A phenylalanine on a surface loop marks this site on the Tol-pal system-associated acyl-CoA thioesterase from Alphaproteobacteria. The binder is a nanobody, and residues are numbered sequentially along each chain. All structures and effects on binding are computed, and none is measured in the laboratory.

Target sequence: MSDKKIFKHTIRVYIEDTDAAGIVYHPNHIKFFERARTEMLRECGYTKTRLEEEEKLLFVIKTITVDYKAPAFMDDHLEVRTILDDHKPTRFYFSQEIYCSQTLIASAKMTIVCVNKAYRPASLPQSLINKLTGF

Starting nanobody: QVQLVESGGGLVQPGGSLRLSCAASGFTFSDYWMYWVRQAPGKGPEWLSHMNQDGSTTKYTDSVKGRFTISRDNAKNTLYLQMNSLKPDDTAVYYCVALKLGTGMTTYWGQGTQVTVSS

Co-folded model of the target and the binder:
Amino acid sequence: MSDKKIFKHTIRVYIEDTDAAGIVYHPNHIKFFERARTEMLRECGYTKTRLEEEEKLLFVIKTITVDYKAPAFMDDHLEVRTILDDHKPTRFYFSQEIYCSQTLIASAKMTIVCVNKAYRPASLPQSLINKLTGF
Amino acid sequence: QVQLVESGGGLVQPGGSLRLSCAASGFTFSDYWMYWVRQAPGKGPEWLSHMNQDGSTTKYTDSVKGRFTISRDNAKNTLYLQMNSLKPDDTAVYYCVALKLGTGMTTYWGQGTQVTVSS
């Protein structure tokens, strides 16, 4: 039985997130995934200010694959779920899902690379790894 | 070539009923989520209702709930909207929309059918 942490973040869909048919337009799912990862890192004590100013680090997407399962609409409450699948010295591998109630809206897998301000690979902070893996 | 053709619009008095049809061709109709969207003069588009591939899931916007009924006949490649208790505020062009999901999202729109509710 897996003991990996599931990080959850709730988003309400606004009219600005939707197209003319009232459906969430597919780049906005990617924005929802990013907000959820940002809040997960914040929960671990890693604000953008701490990463950039204290650690001199940035996180960037190398790859993302999204599978769209059902539409989301204006005023929906969505729950974005984030799991750290694995990590390497300079990168994270995440799985993320978006639910509306019990309906799966979209799923994604992505590689996030830790880089310095020159955009070269840099080591992940050990304390962040410990918090995401539950040590 | 994807085609969606709406029909059944017209002029109706308040309190009346209309049944809209949307004939689909050029794609596997049963693989698509289907929608009704309307646009009143001088306003943006308004989502009204949607239905999943087999019709097991439906949803309505509050302003039409209880008055409008979405249905589909996958054997006839046709989507329907039964509109009852029509009000002047229902005056609009009504569009049929099909959504393909998968590794991306693509929508296809019909040309629309005019519904005018006036005494």
């Amino acid at each position: 039985m897996s003991d990996k942490k599931i990080f959850k973040h709730t988003i309400r869909v606004y009219i600005e997130d939707t197209d003319a048919a009232g459906i969430v337009y597919h780049p906005n799912h990617i924005k929802f995934f990013e907000r959820a990862r940002t809040e997960m890192l914040r929960e671990c004590g890693y604000t953008k200010t701490r990463l950039e100013e204290e650690e001199k680090l940035l996180f960037v997407i190398k790859t993302i694959t999204v599978d769209y399962k059902a539409p989301a609409f204006m005023d929906d409450h969505l729950e974005v779920r984030t799991i750290l699948d694995d990590h390497k010295p300079t990168r994270f591998y995440f799985s993320q899902e978006i639910y509306c109630s019990q309906t799966l809206i979209a799923s994604a897998k992505m590689t996030i690379v830790c880089v310095n301000k020159a955009y070269r690979p840099a080591s992940l902070p050990q304390s962040l790894i410990n918090k995401l893996t539950g040590f | 070539q994807v085609q969606l053709v709406e029909s059944g619009g017209g002029l109706v008095q308040p309190g009346g009923s209309l049944r809209l049809s949307c004939a689909a061709s050029g794609f596997t109709f049963s693989d698509y989520w289907m929608y009704w969207v309307r646009q009143a003069p001088g306003k943006g588009p308004e989502w009204l209702s949607h239905m999943n591939q087999d019709g097991s899931t439906t949803k309505y916007t509050d302003s039409v709930k209880g008055r409008f009924t979405i249905s589909r006949d996958n054997a006839k490649n046709t989507l329907y909207l039964q509109m009852n208790s029509l009000k002047p505020d229902d005056t609009a062009v009504y569009y049929c929309v099909a959504l393909k999901l998968g590794t991306g999202m693509t929508t296809y729109w019909g040309q629309g059918t005019q519904v005018t509710v006036s005494s």

That phenylalanine, target F73, meets binder Y35, W47 and H50. The binder's CDR3 loop lies along target Y68, its framework residues V37, P45 and W109 cover target A20 and A21, and its K59 forms a salt bridge with target D76. Substituted positions always belong to the binder.

## Positions 35, 99 and 102

The first mutant combines Y to H at position 35 in CDR1 with L to T at position 99 and G to A at position 102 in CDR3. Y35 packs against target I23 and F73, L99 touches target P71, and G102 forms a backbone hydrogen bond with target Y68. The predicted effect is negative. No reliable pose emerges, so the cause remains open.

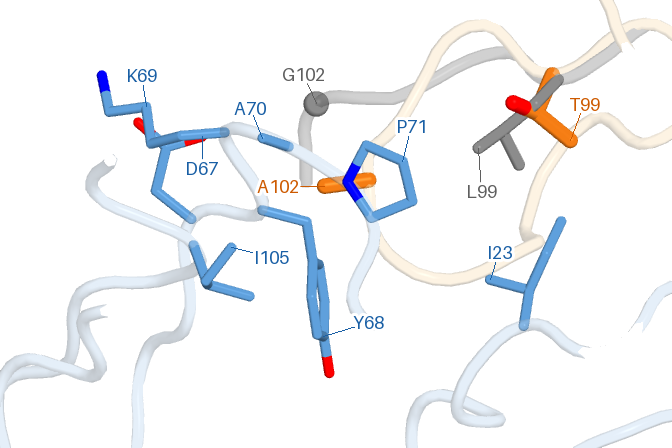
Substitutions at 99 and 102, overlaid on the earlier pose near target Y68 and P71, with old side chains gray, new ones orange and target residues blue. Only one of the repeated predictions is pictured each time, with dashes for its possible hydrogen bonds; the text follows the consensus of the predictions, so the two can differ.

## Positions 50 and 104

H to Y at position 50 in CDR2 accompanies G to I at position 104 in CDR3. H50 rests on target F73, while G104 grazes target Y68. Predicted affinity is essentially unchanged. Both contacts persist, suggesting that the added bulk is tolerated but contributes little.

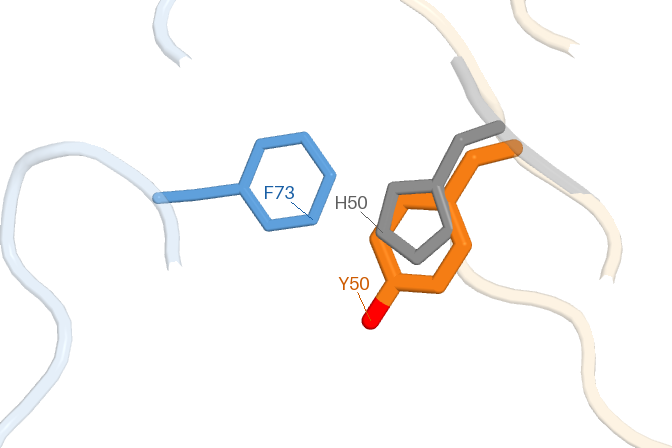
H to Y at position 50, beside target F73.

## Positions 33, 50 and 105

This mutant carries W to V at position 33 in CDR1, H to L at position 50 and M to L at position 105 in CDR3. W33 covers target A70 and P71, H50 meets target F73, and M105 contacts target H26, H29 and Y68. The combination is computed to be strongly unfavorable. Its placement is uncertain, and the substitutions cannot be judged separately.

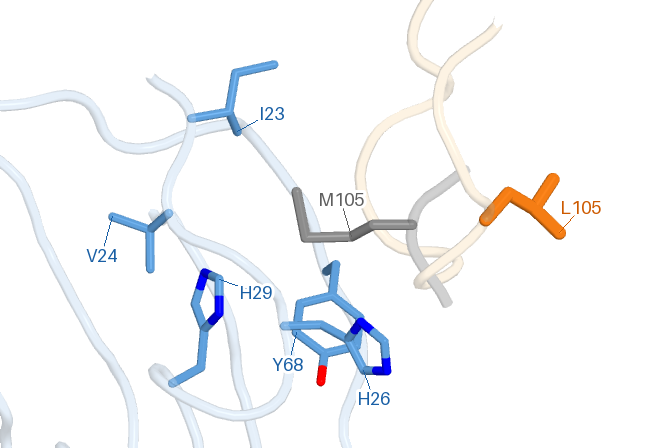
M to L at position 105, overlaid on the earlier pose near target H26, H29 and Y68.

## Positions 33 and 100

W to F at position 33 is paired with K to E at position 100 in CDR3. W33 lies against target A70 and P71, whereas K100 has no stable partner. The pair is expected to reduce affinity. No dependable pose is available, although the smaller ring may cover the target loop less well.

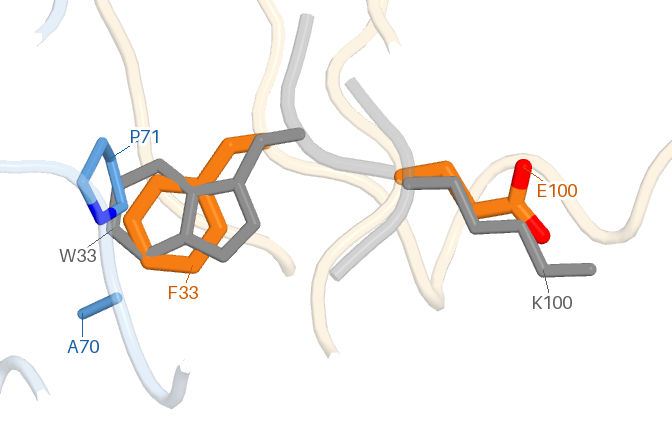
Substitutions at 33 and 100, with target A70 and P71.

## Positions 35 and 103

Y to V at position 35 comes with T to S at position 103 in CDR3. Y35 contacts target I23 and F73, and binder T103 skims target V66, D67 and Y68. The predicted effect is positive, and this mutant becomes the running best. V35 touches its partners only lightly, and S103 keeps the same marginal contacts. Valine may relieve crowding, though neither substitution is tested alone.

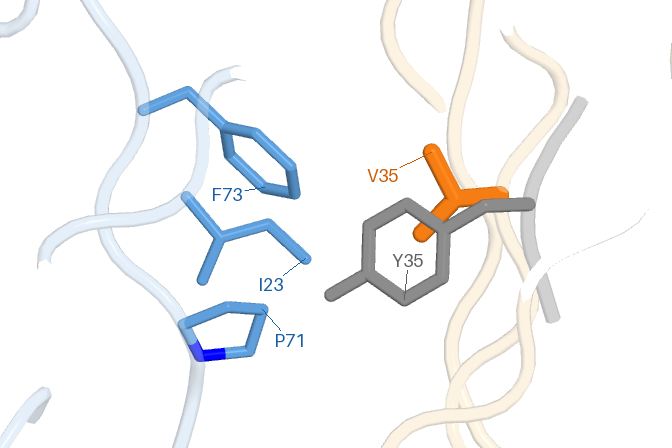
Y to V at position 35, near target I23, P71 and F73.

## Position 101

L to F at position 101 alters a CDR3 residue lying against target Y68 and A70. It is expected to reduce affinity sharply. The mutant has no trustworthy pose; a rigid aromatic ring may not fit where leucine does.

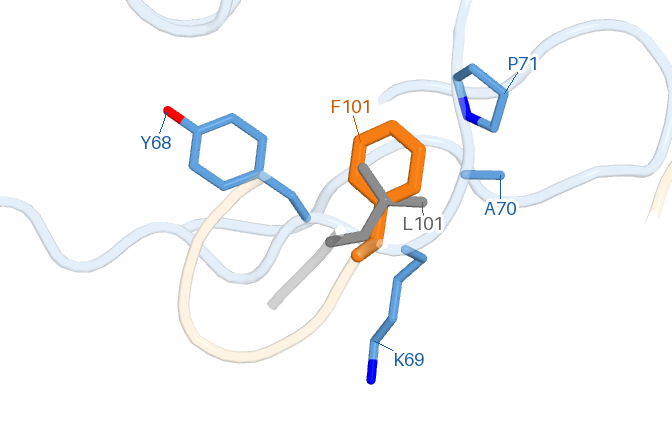
L to F at position 101, beside target Y68 and A70.

## Positions 103 and 107

S to G at position 103 joins T to R at position 107 in CDR3. S103 brushes target V66, D67 and Y68, and T107 brushes target D19 and I23. The result is computed to be unfavorable. R107 forms a salt bridge with target D19 and hydrogen bonds to the backbone of target I23 and V24. However, binder L101 leaves target Y68, and binder M105 trades target H26 and H29 for P71. These losses may outweigh the polar gains.

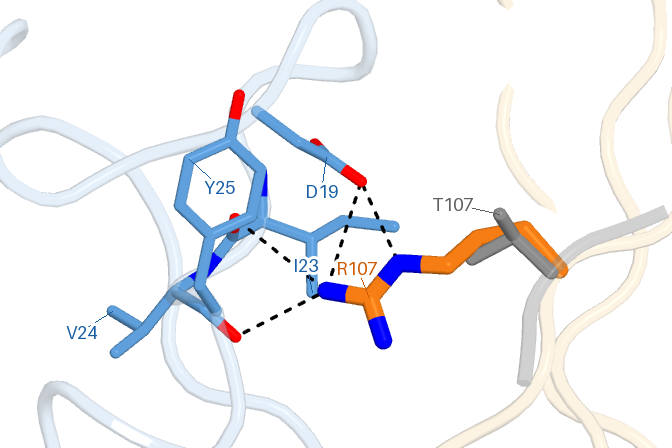
T to R at position 107, with target D19, I23 and V24.

## Positions 99, 102 and 104

The substitutions are L to F at position 99, G to S at position 102 and G to D at position 104. L99 now contacts target I23 and P71, G102 bonds to the backbone of target Y68, and G104 lightly touches that residue. Together they are expected to reduce affinity. F99 retains its partners, but S102 and D104 make no lasting contact. The lost hydrogen bond is a plausible cause, as is the separation of binder W47 from target F73.

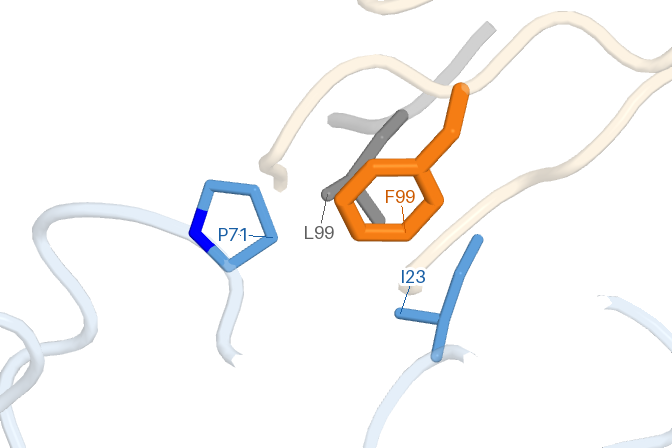
L to F at position 99, against target I23 and P71.

## Positions 100, 103 and 104

K to E at position 100 is combined with S to T at position 103 and G to T at position 104. K100 has no steady partner, while S103 and G104 sit at the margin of target Y68. The mutant is expected to enhance affinity and becomes the running best. Its contacts are essentially the same and do not explain the gain.

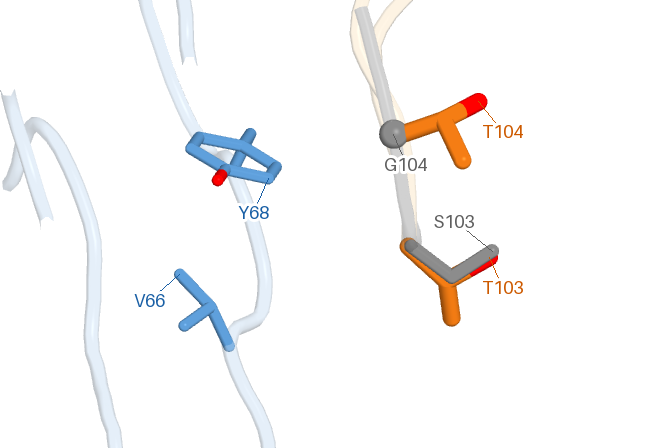
Threonine substitutions at 103 and 104, near target V66 and Y68.

## Position 50

H to G at position 50 removes a side chain that rests on target F73. The substitution is computed to be favorable and is carried forward. G50 makes little contact, but binder V35 and K59 now pack against target F73, while binder M105 loses target H29. The vacated space probably lets the phenylalanine settle among its other neighbors.

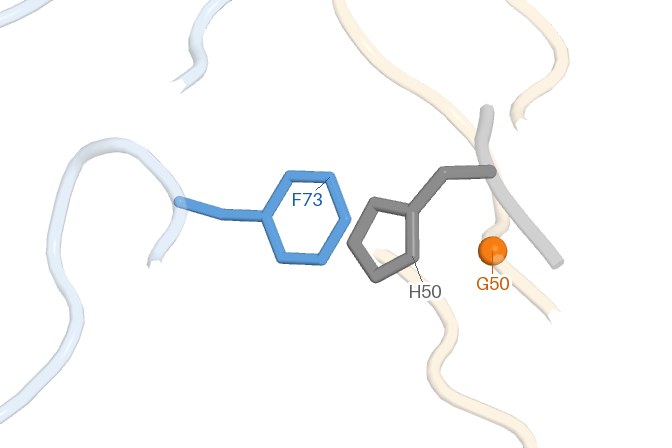
H to G at position 50, beside target F73.

## Positions 33, 104 and 105

This mutant has W to F at position 33, T to G at position 104 and M to R at position 105. W33 covers target A70 and P71, T104 grazes target Y68, and M105 contacts target H26 and Y68. The predicted effect is strongly negative. F33 keeps only P71, R105 finds no stable partner, and binder G102 loses its hydrogen bond. New framework contacts with target A21 apparently cannot compensate.

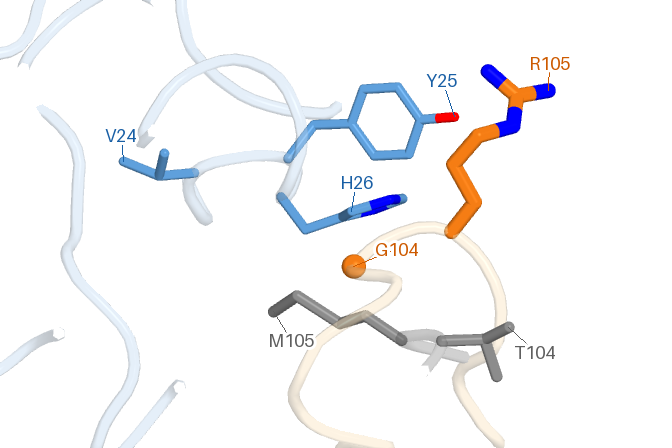
Substitutions at 104 and 105 near target V24, Y25 and H26, with the old binder overlaid on the new pose.

## Positions 99, 101 and 102

L to V at position 99, L to P at position 101 and G to T at position 102 are introduced together. The leucines cover target I23, P71, Y68 and A70, and G102 bonds to target Y68. The set is computed to be highly unfavorable. The pose shifts, and all three new residues make only faint contact. Proline and branched side chains may distort the loop's backbone pairing with the target strand.

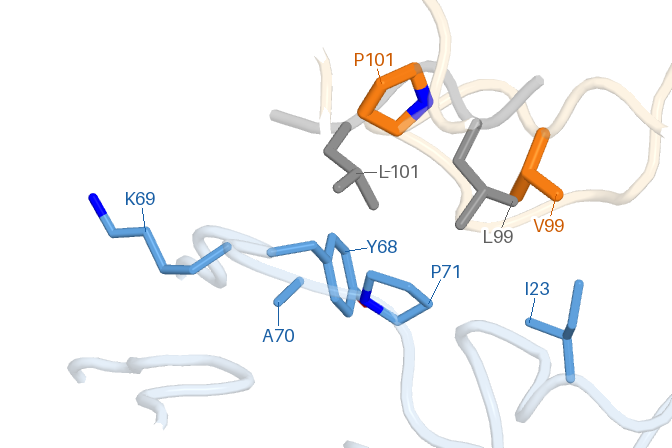
Substitutions at 99 and 101, near target I23, Y68 and P71.

## Position 57

T to Q at position 57 changes a CDR2 residue that just reaches target T103. The predicted effect is neutral. Q57 remains equally peripheral, which probably explains the tolerance.

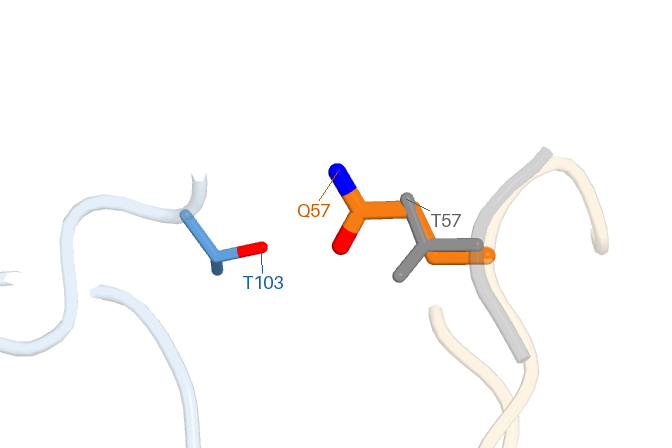
T to Q at position 57, near target T103.

## Positions 106 and 107

T to I at position 106 and T to F at position 107 both lie in CDR3. T106 has no steady contact, and T107 grazes target D19. Computed affinity stays about level. F107 packs against target I23, but binder L99 loses that same partner, suggesting an exchange of contacts with no net benefit.

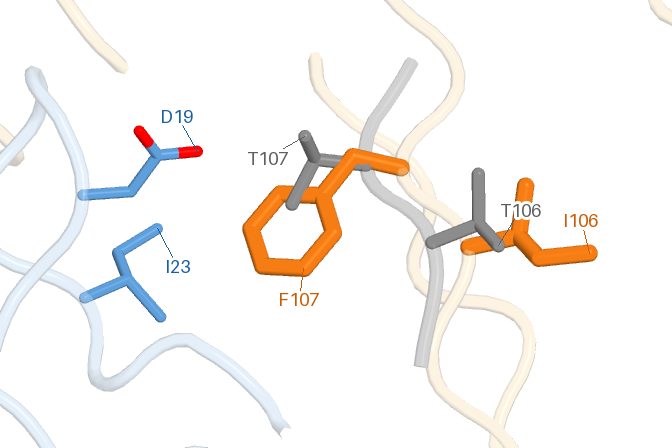
Substitutions at 106 and 107, with target D19 and I23.

## Position 105

M to R at position 105, now alone, replaces the side chain lying against target H26 and Y68. A large reduction in affinity is expected. R105 only brushes target Y25 and H26, binder G102 loses its hydrogen bond, and binder W109 leaves target A20. This aromatic patch appears to suit a flexible, nonpolar side chain better than a charged one.

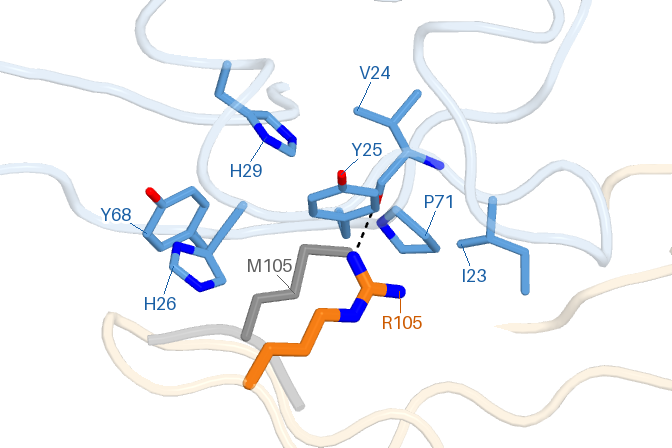
M to R at position 105, near target Y25, H26 and Y68.

## Positions 59, 105 and 107

K to H at position 59 in CDR2 accompanies M to E at position 105 and T to H at position 107. K59 contacts target F73 and D76, M105 meets target H26 and Y68, and T107 skims target D19. The predicted effect is negative. H107 hydrogen bonds to target D19, but H59 lacks the salt bridge, E105 disengages, and binder L101 and G102 lose target Y68. Charge at 105 may again be responsible in part.

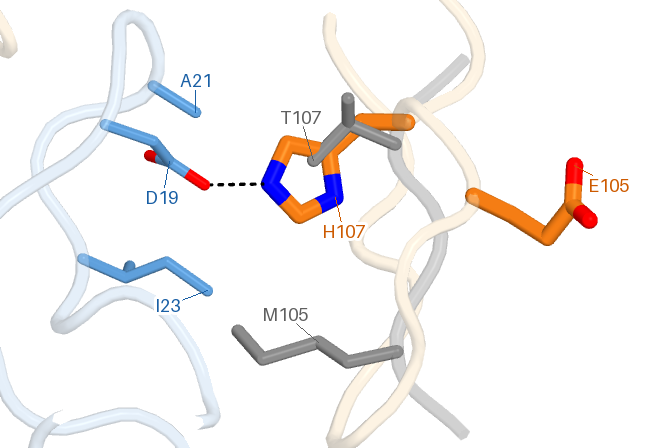
Substitutions at 105 and 107 near target D19, A21 and I23, with the old binder overlaid on the new pose.

## What the predictions favor

The best design overall carries Y to V at position 35, H to G at position 50, K to E at position 100 and G to T at position 104. It is predicted to bind far better than the starting nanobody, with moderate confidence in its interface.

Final nanobody: QVQLVESGGGLVQPGGSLRLSCAASGFTFSDYWMVWVRQAPGKGPEWLSGMNQDGSTTKYTDSVKGRFTISRDNAKNTLYLQMNSLKPDDTAVYYCVALELGTTMTTYWGQGTQVTVSS

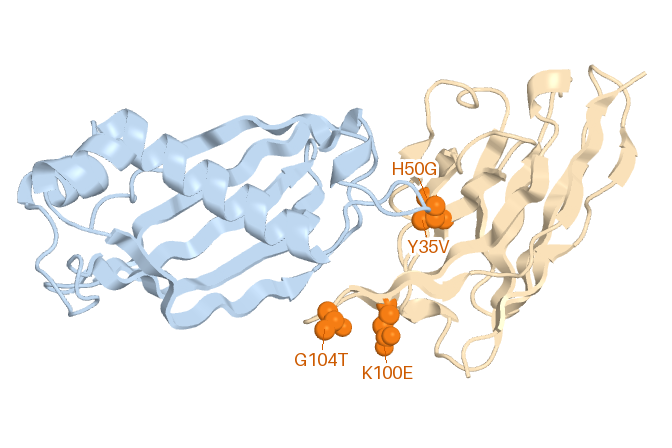
The final complex, with the target pale blue, the binder pale orange and side chains that differ from the start as orange spheres.

The predictions favor nonpolar packing around a backbone hydrogen bond to target Y68. Binder L101 and M105 supply that packing, and phenylalanine at 101 or arginine at 105 is strongly disfavored even alone. Glycine at 102 provides the bond, and every mutant modelled as losing it fares worse.

Target F73 appears to prefer room, with small residues at binder positions 35 and 50 and packing from W47 and K59, which also pairs with target D76. Binder W33 and L99 cover target P71 and are best retained, although they are only replaced in combinations. The nonpolar framework residues V37, P45 and W109 cover target A20 and A21. Charge at 105 is best avoided, as are new polar bonds to target D19 that come at the expense of contacts with target Y68.